Researcher: The target is a glyoxalase-like domain-containing protein from Alcanivorax hongdengensis.

Target sequence: MTMTDPAPGAVIFASDPARLASFYADLLTLTTVYREADKVVLSGEGLAITVLALPPSVAQNLTFASPPRRRDRLPMKLILPVASLALARERAPLLGGGMDPASSEWQAGNFRACDGFDPEGNVVQFREPLGKMP

Starting minibinder: SLSEEEKQEYLQDAIIALYGIIHAAGYDYLKMKKKEFFEVLRPAVRELVRNYGSPLGEEELYQMAKEFLEKFEFPGN

In silico complex, binder last:
Amino acid sequence: MTMTDPAPGAVIFASDPARLASFYADLLTLTTVYREADKVVLSGEGLAITVLALPPSVAQNLTFASPPRRRDRLPMKLILPVASLALARERAPLLGGGMDPASSEWQAGNFRACDGFDPEGNVVQFREPLGKMP
Amino acid sequence: SLSEEEKQEYLQDAIIALYGIIHAAGYDYLKMKKKEFFEVLRPAVRELVRNYGSPLGEEELYQMAKEFLEKFEFPGN
Repeated sequence: MTMTDPAPGAVIFASDPARLASFYADLLTLTTVYREADKVVLSGEGLAITVLALPPSVAQNLTFASPPRRRDRLPMKLILPVASLALARERAPLLGGGMDPASSEWQAGNFRACDGFDPEGNVVQFREPLGKMP
Repeated sequence: SLSEEEKQEYLQDAIIALYGIIHAAGYDYLKMKKKEFFEVLRPAVRELVRNYGSPLGEEELYQMAKEFLEKFEFPGN
């Protein structure tokens, strides 16, 4: 199967592209298909994420708390799949991000969802498909 | 209204969004010279404020972004 450029996805602009890419690769189980200092491309089933570096001088002068403040003043939220909300909740803080408490989870027909954030404060709705029961 | 602290927090988010807008307009911002970059900054701020929404006005955001960015090194000259 050839990697297709038209796969739906997101481009995320990052102060620390390697760290941000590692967060998404781990939580979403994505494969790194391109990696340079200024660009990382992650690919999975039906999804591609490109992480692009900001200029180094800009990146060095942007600061993030730990955990970061959410960028909730921007009118955008990513919606991304995870294999398990419970596992993502355990791992996200270890990778520099986070998820809302399990009590904030909600369910629609074929998925369960919970909001969270990546290491640079980008807001994400994580979705666990409801078709693989233990 | 935003406090000065809140404006500075927004500015950090806005700087990243502005680079996204400039990239989407077809510019390779990692290779832009300073003069070239600042020629596209004001239109990018206008797009952010008018098309995406901003708690800061266009001129205020432009001045804050310019002040933050103009002290940094750019490729080339």

All structures and binding outcomes here are computed, not measured.

The first mutant combines E9D and Q12D in the binder's first helix. E9 forms a salt bridge and a backbone hydrogen bond with target R69, while Q12 touches target L62 and hydrogen-bonds to the T63 backbone. Is it predicted to bind more strongly?

Modeller: No, it appears comparable. D9 keeps the links to target R69, and D12 still touches L62 but loses the hydrogen bond. The starting design remains the incumbent, our best so far.

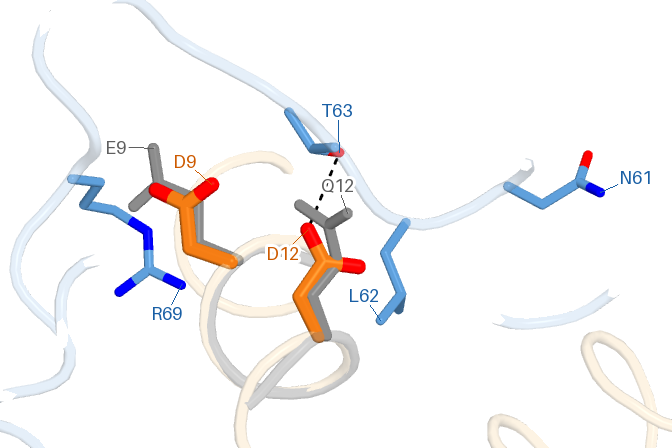
E9D and Q12D beside target L62, T63 and R69, with old side chains gray, new ones orange and target residues blue. In every panel, a dashed line is a polar contact in that particular model; only those that persist from model to model count as bonds in the text.

Researcher: Now E9D comes with F72V, in a binder loop where F72 lies against target S57, V58 and N61. Is the predicted effect enhancing, neutral or detrimental?

Modeller: Enhancing. Both residues keep their partners. Compact valine may fit this small target helix more comfortably than a ring, though the pair doesn't separate their contributions. The new incumbent carries both mutations.

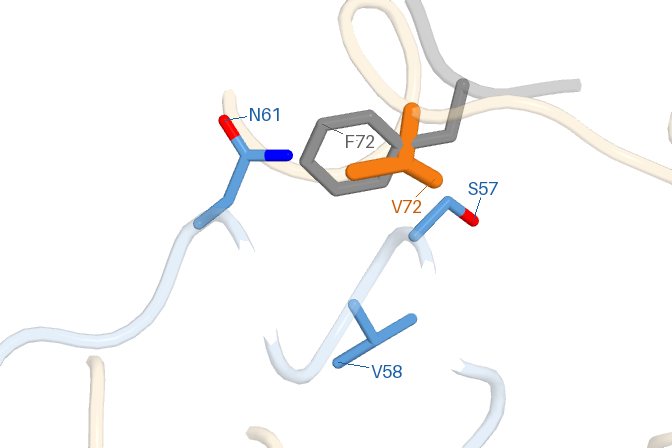
F72V with target S57, V58 and N61.

Researcher: Binder D13 forms salt bridges with target R69 and R71. Binder Y29, in a loop, rests on target F13, A53, L54 and P55 and hydrogen-bonds to the A53 backbone. Does D13S with Y29F impair binding?

Modeller: Yes, predicted binding is severely impaired. S13 touches target R71 without any salt bridge, and F29 loses A53. Removing either the charge or the hydroxyl could be responsible.

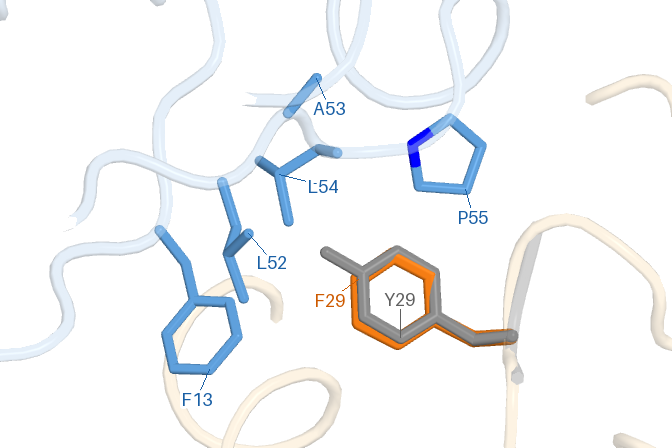
Y29F with target F13, A53, L54 and P55.

Researcher: Next is Q12D alone on the incumbent, where Q12 touches target L62 and T63 and bonds to the T63 backbone. Does the prediction show stronger binding?

Modeller: Yes, and it is carried forward. D12 hydrogen-bonds to both backbone and side chain of target T63. Nearby, binder D9 gains a salt bridge to target R73, binder Y10 reaches L74, and binder D13 bonds to the R73 backbone. Aspartate may seat the helix better, but context seems to matter, since it brought no gain alongside E9D while F72 was present.

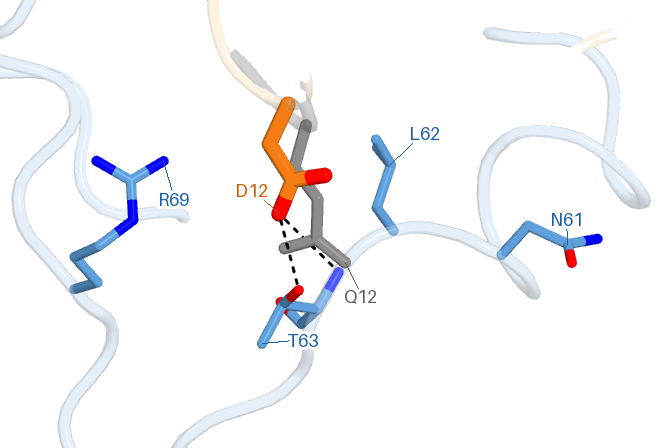
Q12D with target N61, L62, T63 and R69.

Researcher: How would you classify E6S with Y19R? In the first helix, E6 only grazes target R73, while Y19 lies across target L54, P55 and V58.

Modeller: Strongly detrimental in the prediction. The mutant cannot be placed reliably, so its contacts are unknown. A charge on that hydrophobic patch is a plausible cause, but the mutations aren't separated.

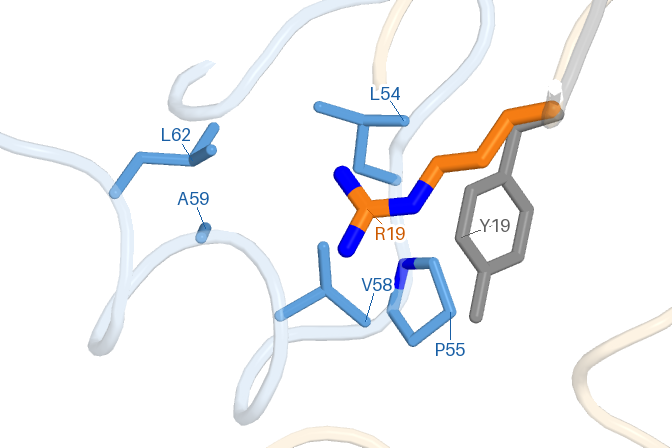
Y19R, overlaid on the earlier design's pose, with target L54, P55 and V58.

Researcher: N51, in the binder's second helix, has no lasting contact with the target. Does N51D impair binding?

Modeller: No, predicted binding is left intact. D51 also stays clear of the target, which probably explains the tolerance. The incumbent keeps asparagine.

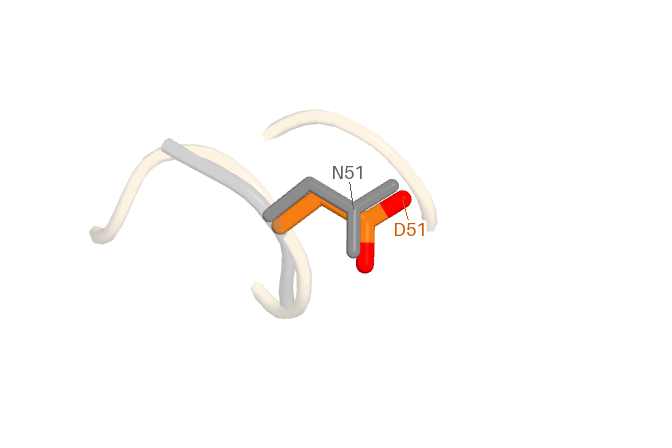
N51D, with no target residue close enough to draw.

Researcher: Is Y29R predicted to bind more strongly? It replaces the tyrosine that covers target F13, A53, L54 and P55 and bonds to the A53 backbone.

Modeller: No, far more weakly. R29 hydrogen-bonds to the backbones of target D38 and A53 and touches F13 and L52, but leaves L54 and P55. Polar links apparently cannot replace a ring on this nonpolar surface.

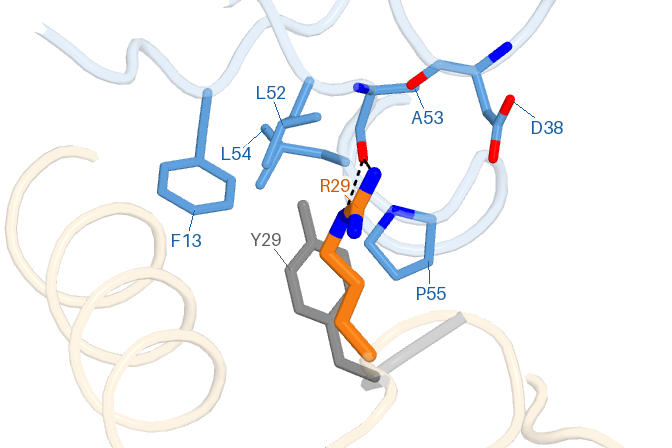
Y29R with target F13, D38, A53, L54 and P55.

Researcher: Classify D13N with E73M. Binder D13 pairs with target R69, touches R71, R73 and L74, and bonds to the R73 backbone. Binder E73, in a loop, makes a backbone hydrogen bond to target S57.

Modeller: The predicted effect is strongly detrimental. N13 contacts only target R71, with a hydrogen bond, and M73 trades S57 for V58. Binder D9 also loses its salt bridge to target R73. Neutralizing an acid among arginines is a likely cost, though E73M may contribute.

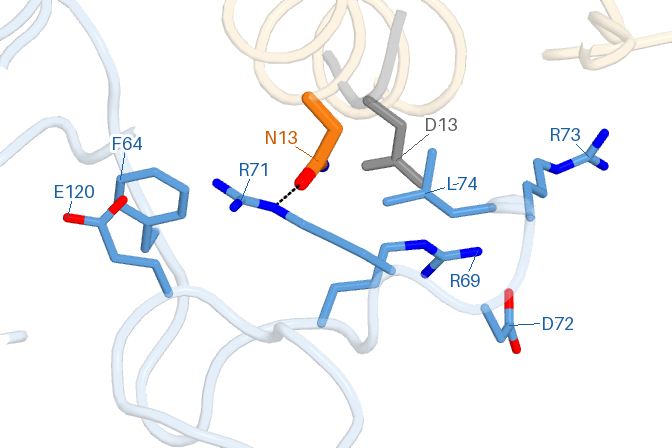
D13N with target R69, R71, R73 and L74.

Researcher: Binder loop residue L30 sits against target D38 and P55. Does L30K impair binding?

Modeller: Yes, predicted binding is impaired. K30 makes a salt bridge with target D38 but gives up P55. A charge pair, perhaps weakened by surrounding water, seems worth less than leucine's nonpolar contact.

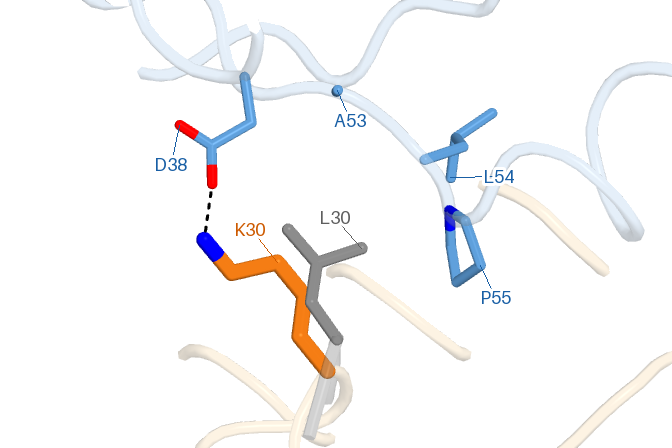
L30K with target D38 and P55.

Researcher: I16, in the first helix, touches target L62 and R71. Is the I16L mutant expected to bind more strongly?

Modeller: No, much more weakly. L16 keeps those partners and adds target A14 and L54, but the links from binder D9 and D13 to target R73 and from binder Y10 to L74 break. Moving the side chain's branch point may shift the helix, so extra contact needn't mean better fit.

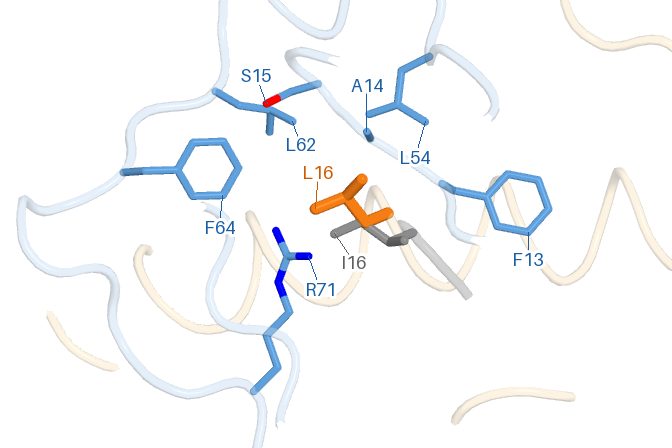
I16L with target A14, L54, L62 and R71.

Researcher: What is the predicted effect of Y52L? That second-helix tyrosine lies against target M76.

Modeller: Enhancing, so it joins the incumbent. L52 merely brushes target P75, and the contacts don't explain the gain. Leucine may suit the binder's own helix better, but that is conjecture.

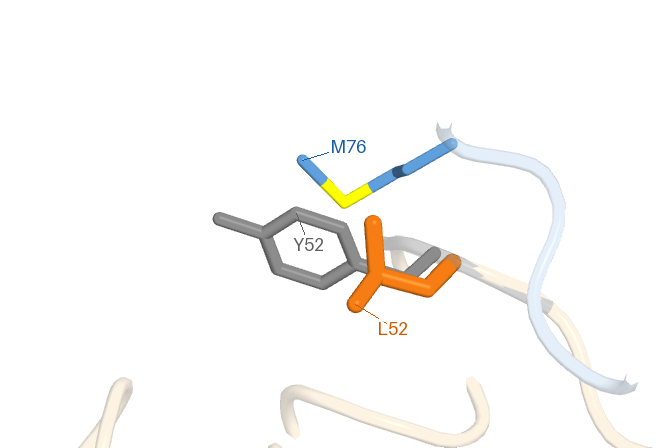
Y52L with target M76.

Researcher: Does Y19F impair binding? It removes only the hydroxyl from the ring covering target L54, P55 and V58.

Modeller: Yes, binding is predicted to weaken. F19 keeps the same partners, while binder Y29 loses some contact with target A53. No hydrogen bond to the target is evident for the hydroxyl, so its advantage is unexplained.

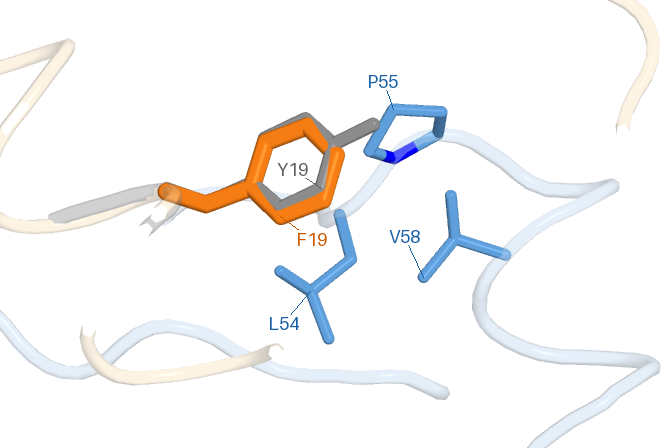
Y19F with target L54, P55 and V58.

Researcher: V72F restores the original ring where valine meets target S57, V58 and N61. Is it predicted to bind more strongly?

Modeller: No, far more weakly. F72 has the same neighbors, but binder D9 loses target R73, binder Y10 loses L74, and binder D12 loses its bond to the T63 backbone. This isolates the benefit of valine and suggests that bulk here unsettles the first helix.

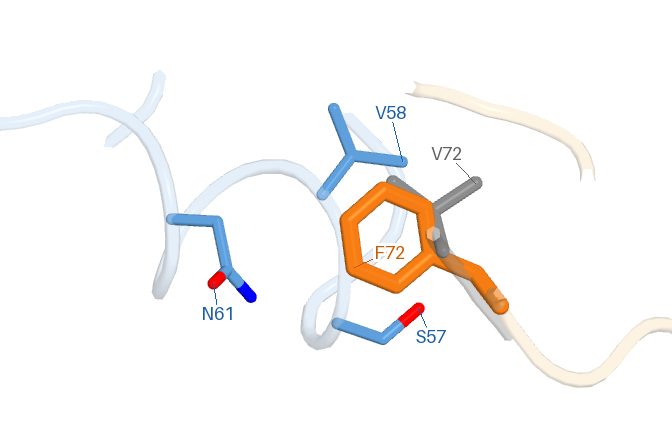
V72F with target S57, V58 and N61.

Researcher: Classify Y10W, where the first helix presents a tyrosine to target R73 and L74.

Modeller: Strongly detrimental, according to the prediction. W10 touches both residues, but binder D13 loses its contact and backbone hydrogen bond with target R73. The larger ring may hold that target loop away.

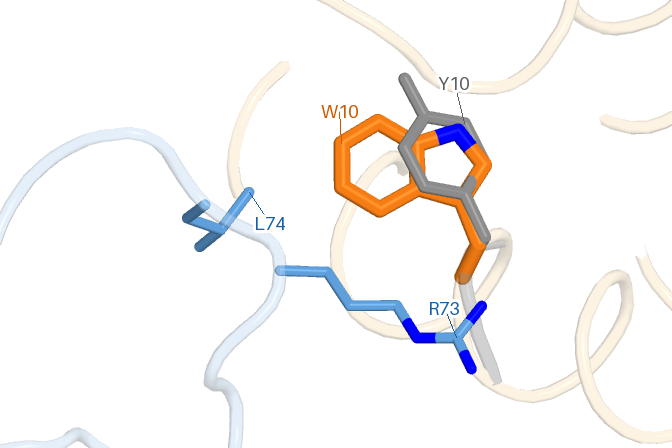
Y10W with target R73 and L74.

Researcher: Does Y29F alone impair binding? In the incumbent, Y29 touches target F13, A53 and P55 and bonds to the A53 backbone.

Modeller: Yes, predicted binding drops. F29 retains target F13 and P55 but loses A53, hydrogen bond included. Considering Y29R too, the site seems to need both ring and hydroxyl. The drop is smaller than with D13S added, hinting that D13 matters too, although the backgrounds differ.

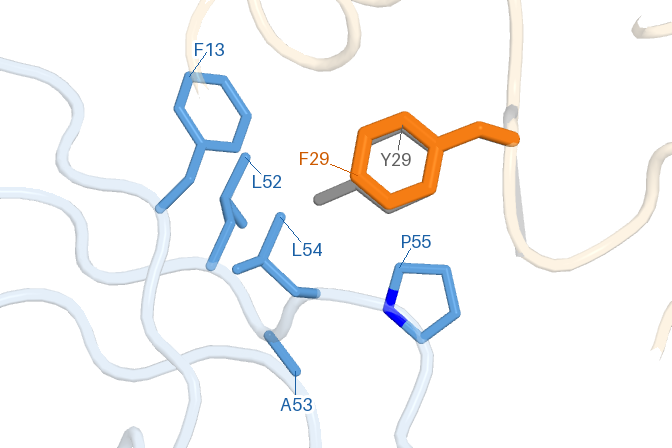
Y29F with target F13, A53 and P55.

Researcher: L30A trims the leucine that meets target D38 and P55. Is stronger binding predicted?

Modeller: No, it appears weaker. A30 makes no consistent contact, and neighboring binder Y29 loses some contact with target A53. As with lysine, leaving target P55 uncovered seems costly.

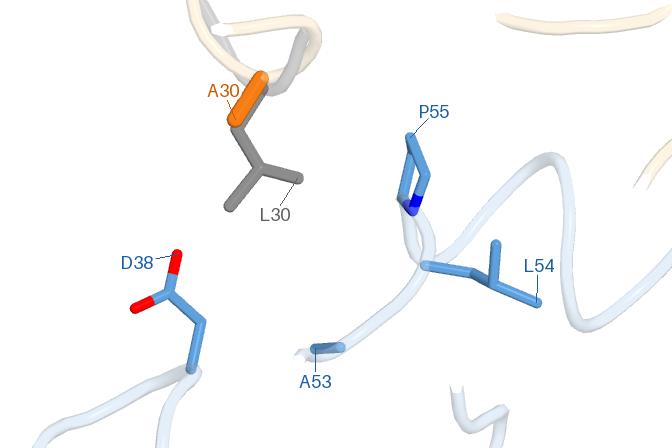
L30A with target D38 and P55.

Researcher: How does F68A with E73V classify? F68, in the binder's third helix, lies on target V58, N61 and L62, and binder E73 has its backbone bond to target S57.

Modeller: It is predicted to be strongly detrimental. A68 no longer holds the target, and V73 only skims S57 and V58. Binder V72 takes over the bond to target S57, while binder D12 lets go of T63. Losing the ring's hydrophobic cover is a plausible cause, but E73V may share the blame.

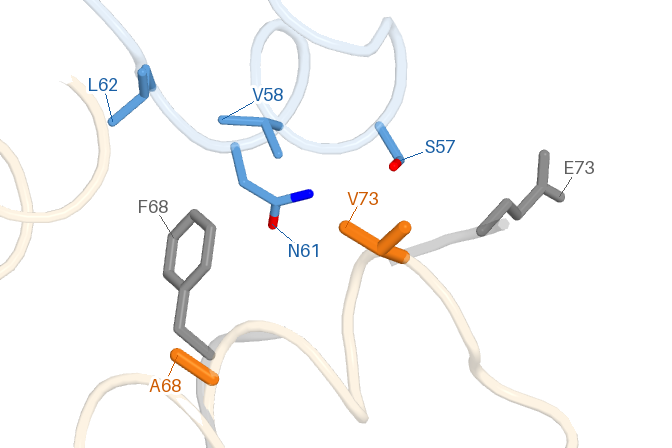
F68A and E73V with target S57, V58, N61 and L62.

Researcher: I15, in the first helix, makes only glancing contact with target V58 and L62. Does I15M impair binding?

Modeller: Yes, severely in the prediction. M15 has no persistent target contact, and binder D9, Y10 and D13 lose links to target R73 and L74. Isoleucine may help position the helix despite touching so little of the target.

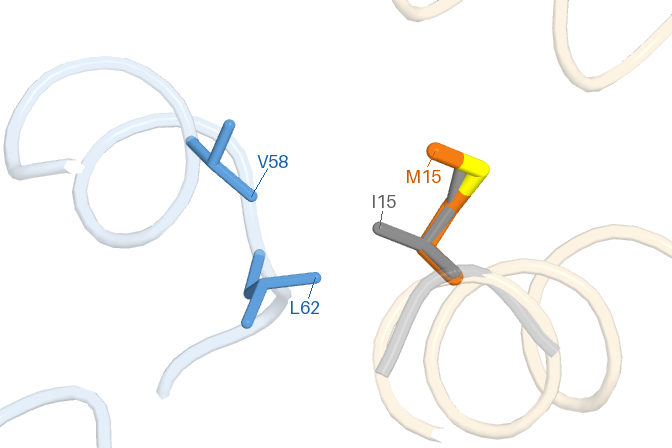
I15M with target V58 and L62.

Researcher: D12Q returns glutamine where aspartate touches target L62 and bonds to T63's backbone and side chain. Is this mutant predicted to bind more strongly?

Modeller: No, more weakly. Q12 keeps target L62 and the backbone bond but loses the T63 side chain. Binder E6 gains a salt bridge to target R73, yet the links that binder D9, Y10 and D13 gained with Q12D disappear. That supports aspartate's role in seating the helix in this background.

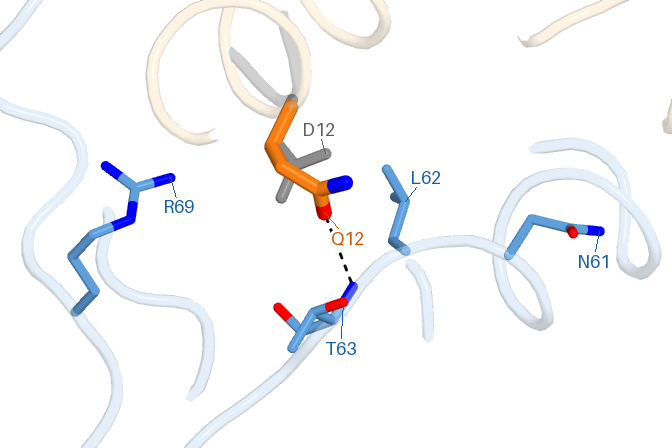
D12Q with target L62, T63 and R69.

Researcher: Which design is best overall?

Modeller: The incumbent carrying E9D, Q12D, Y52L and F72V. It is predicted to bind far better than the start, with a confidently modelled interface.

Its sequence is: SLSEEEKQDYLDDAIIALYGIIHAAGYDYLKMKKKEFFEVLRPAVRELVRNLGSPLGEEELYQMAKEFLEKVEFPGN

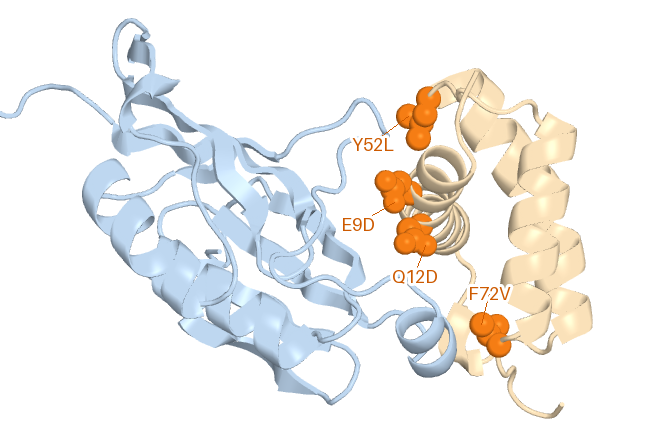
The final complex, with the target pale blue, the binder pale orange and side chains that differ from the start as orange spheres.

Researcher: What does this target want from a binder?

Modeller: The predictions favor acidic residues at binder positions 9 and 13, facing the target loop that carries R69, R71 and R73, though E9D alone has no demonstrated benefit. They favor Y10 beside that loop and, with valine at 72, D12 against target T63.

On the nonpolar surface around target F13, P55, V58 and L62, they favor binder Y19 and Y29 with their hydroxyls, leucine at 30, and isoleucine at 15 and 16. Binder H23 and F68 also cover this surface, but neither is changed in isolation. Leucine is preferred to tyrosine at binder position 52, for unclear reasons.

They argue against extra bulk at binder positions 10 and 72, positive charge at 29 or 30, shortening 30, and probably neutralizing 13. Even conservative swaps can lower predicted binding, often as the first helix loses its hold on target R73 and L74.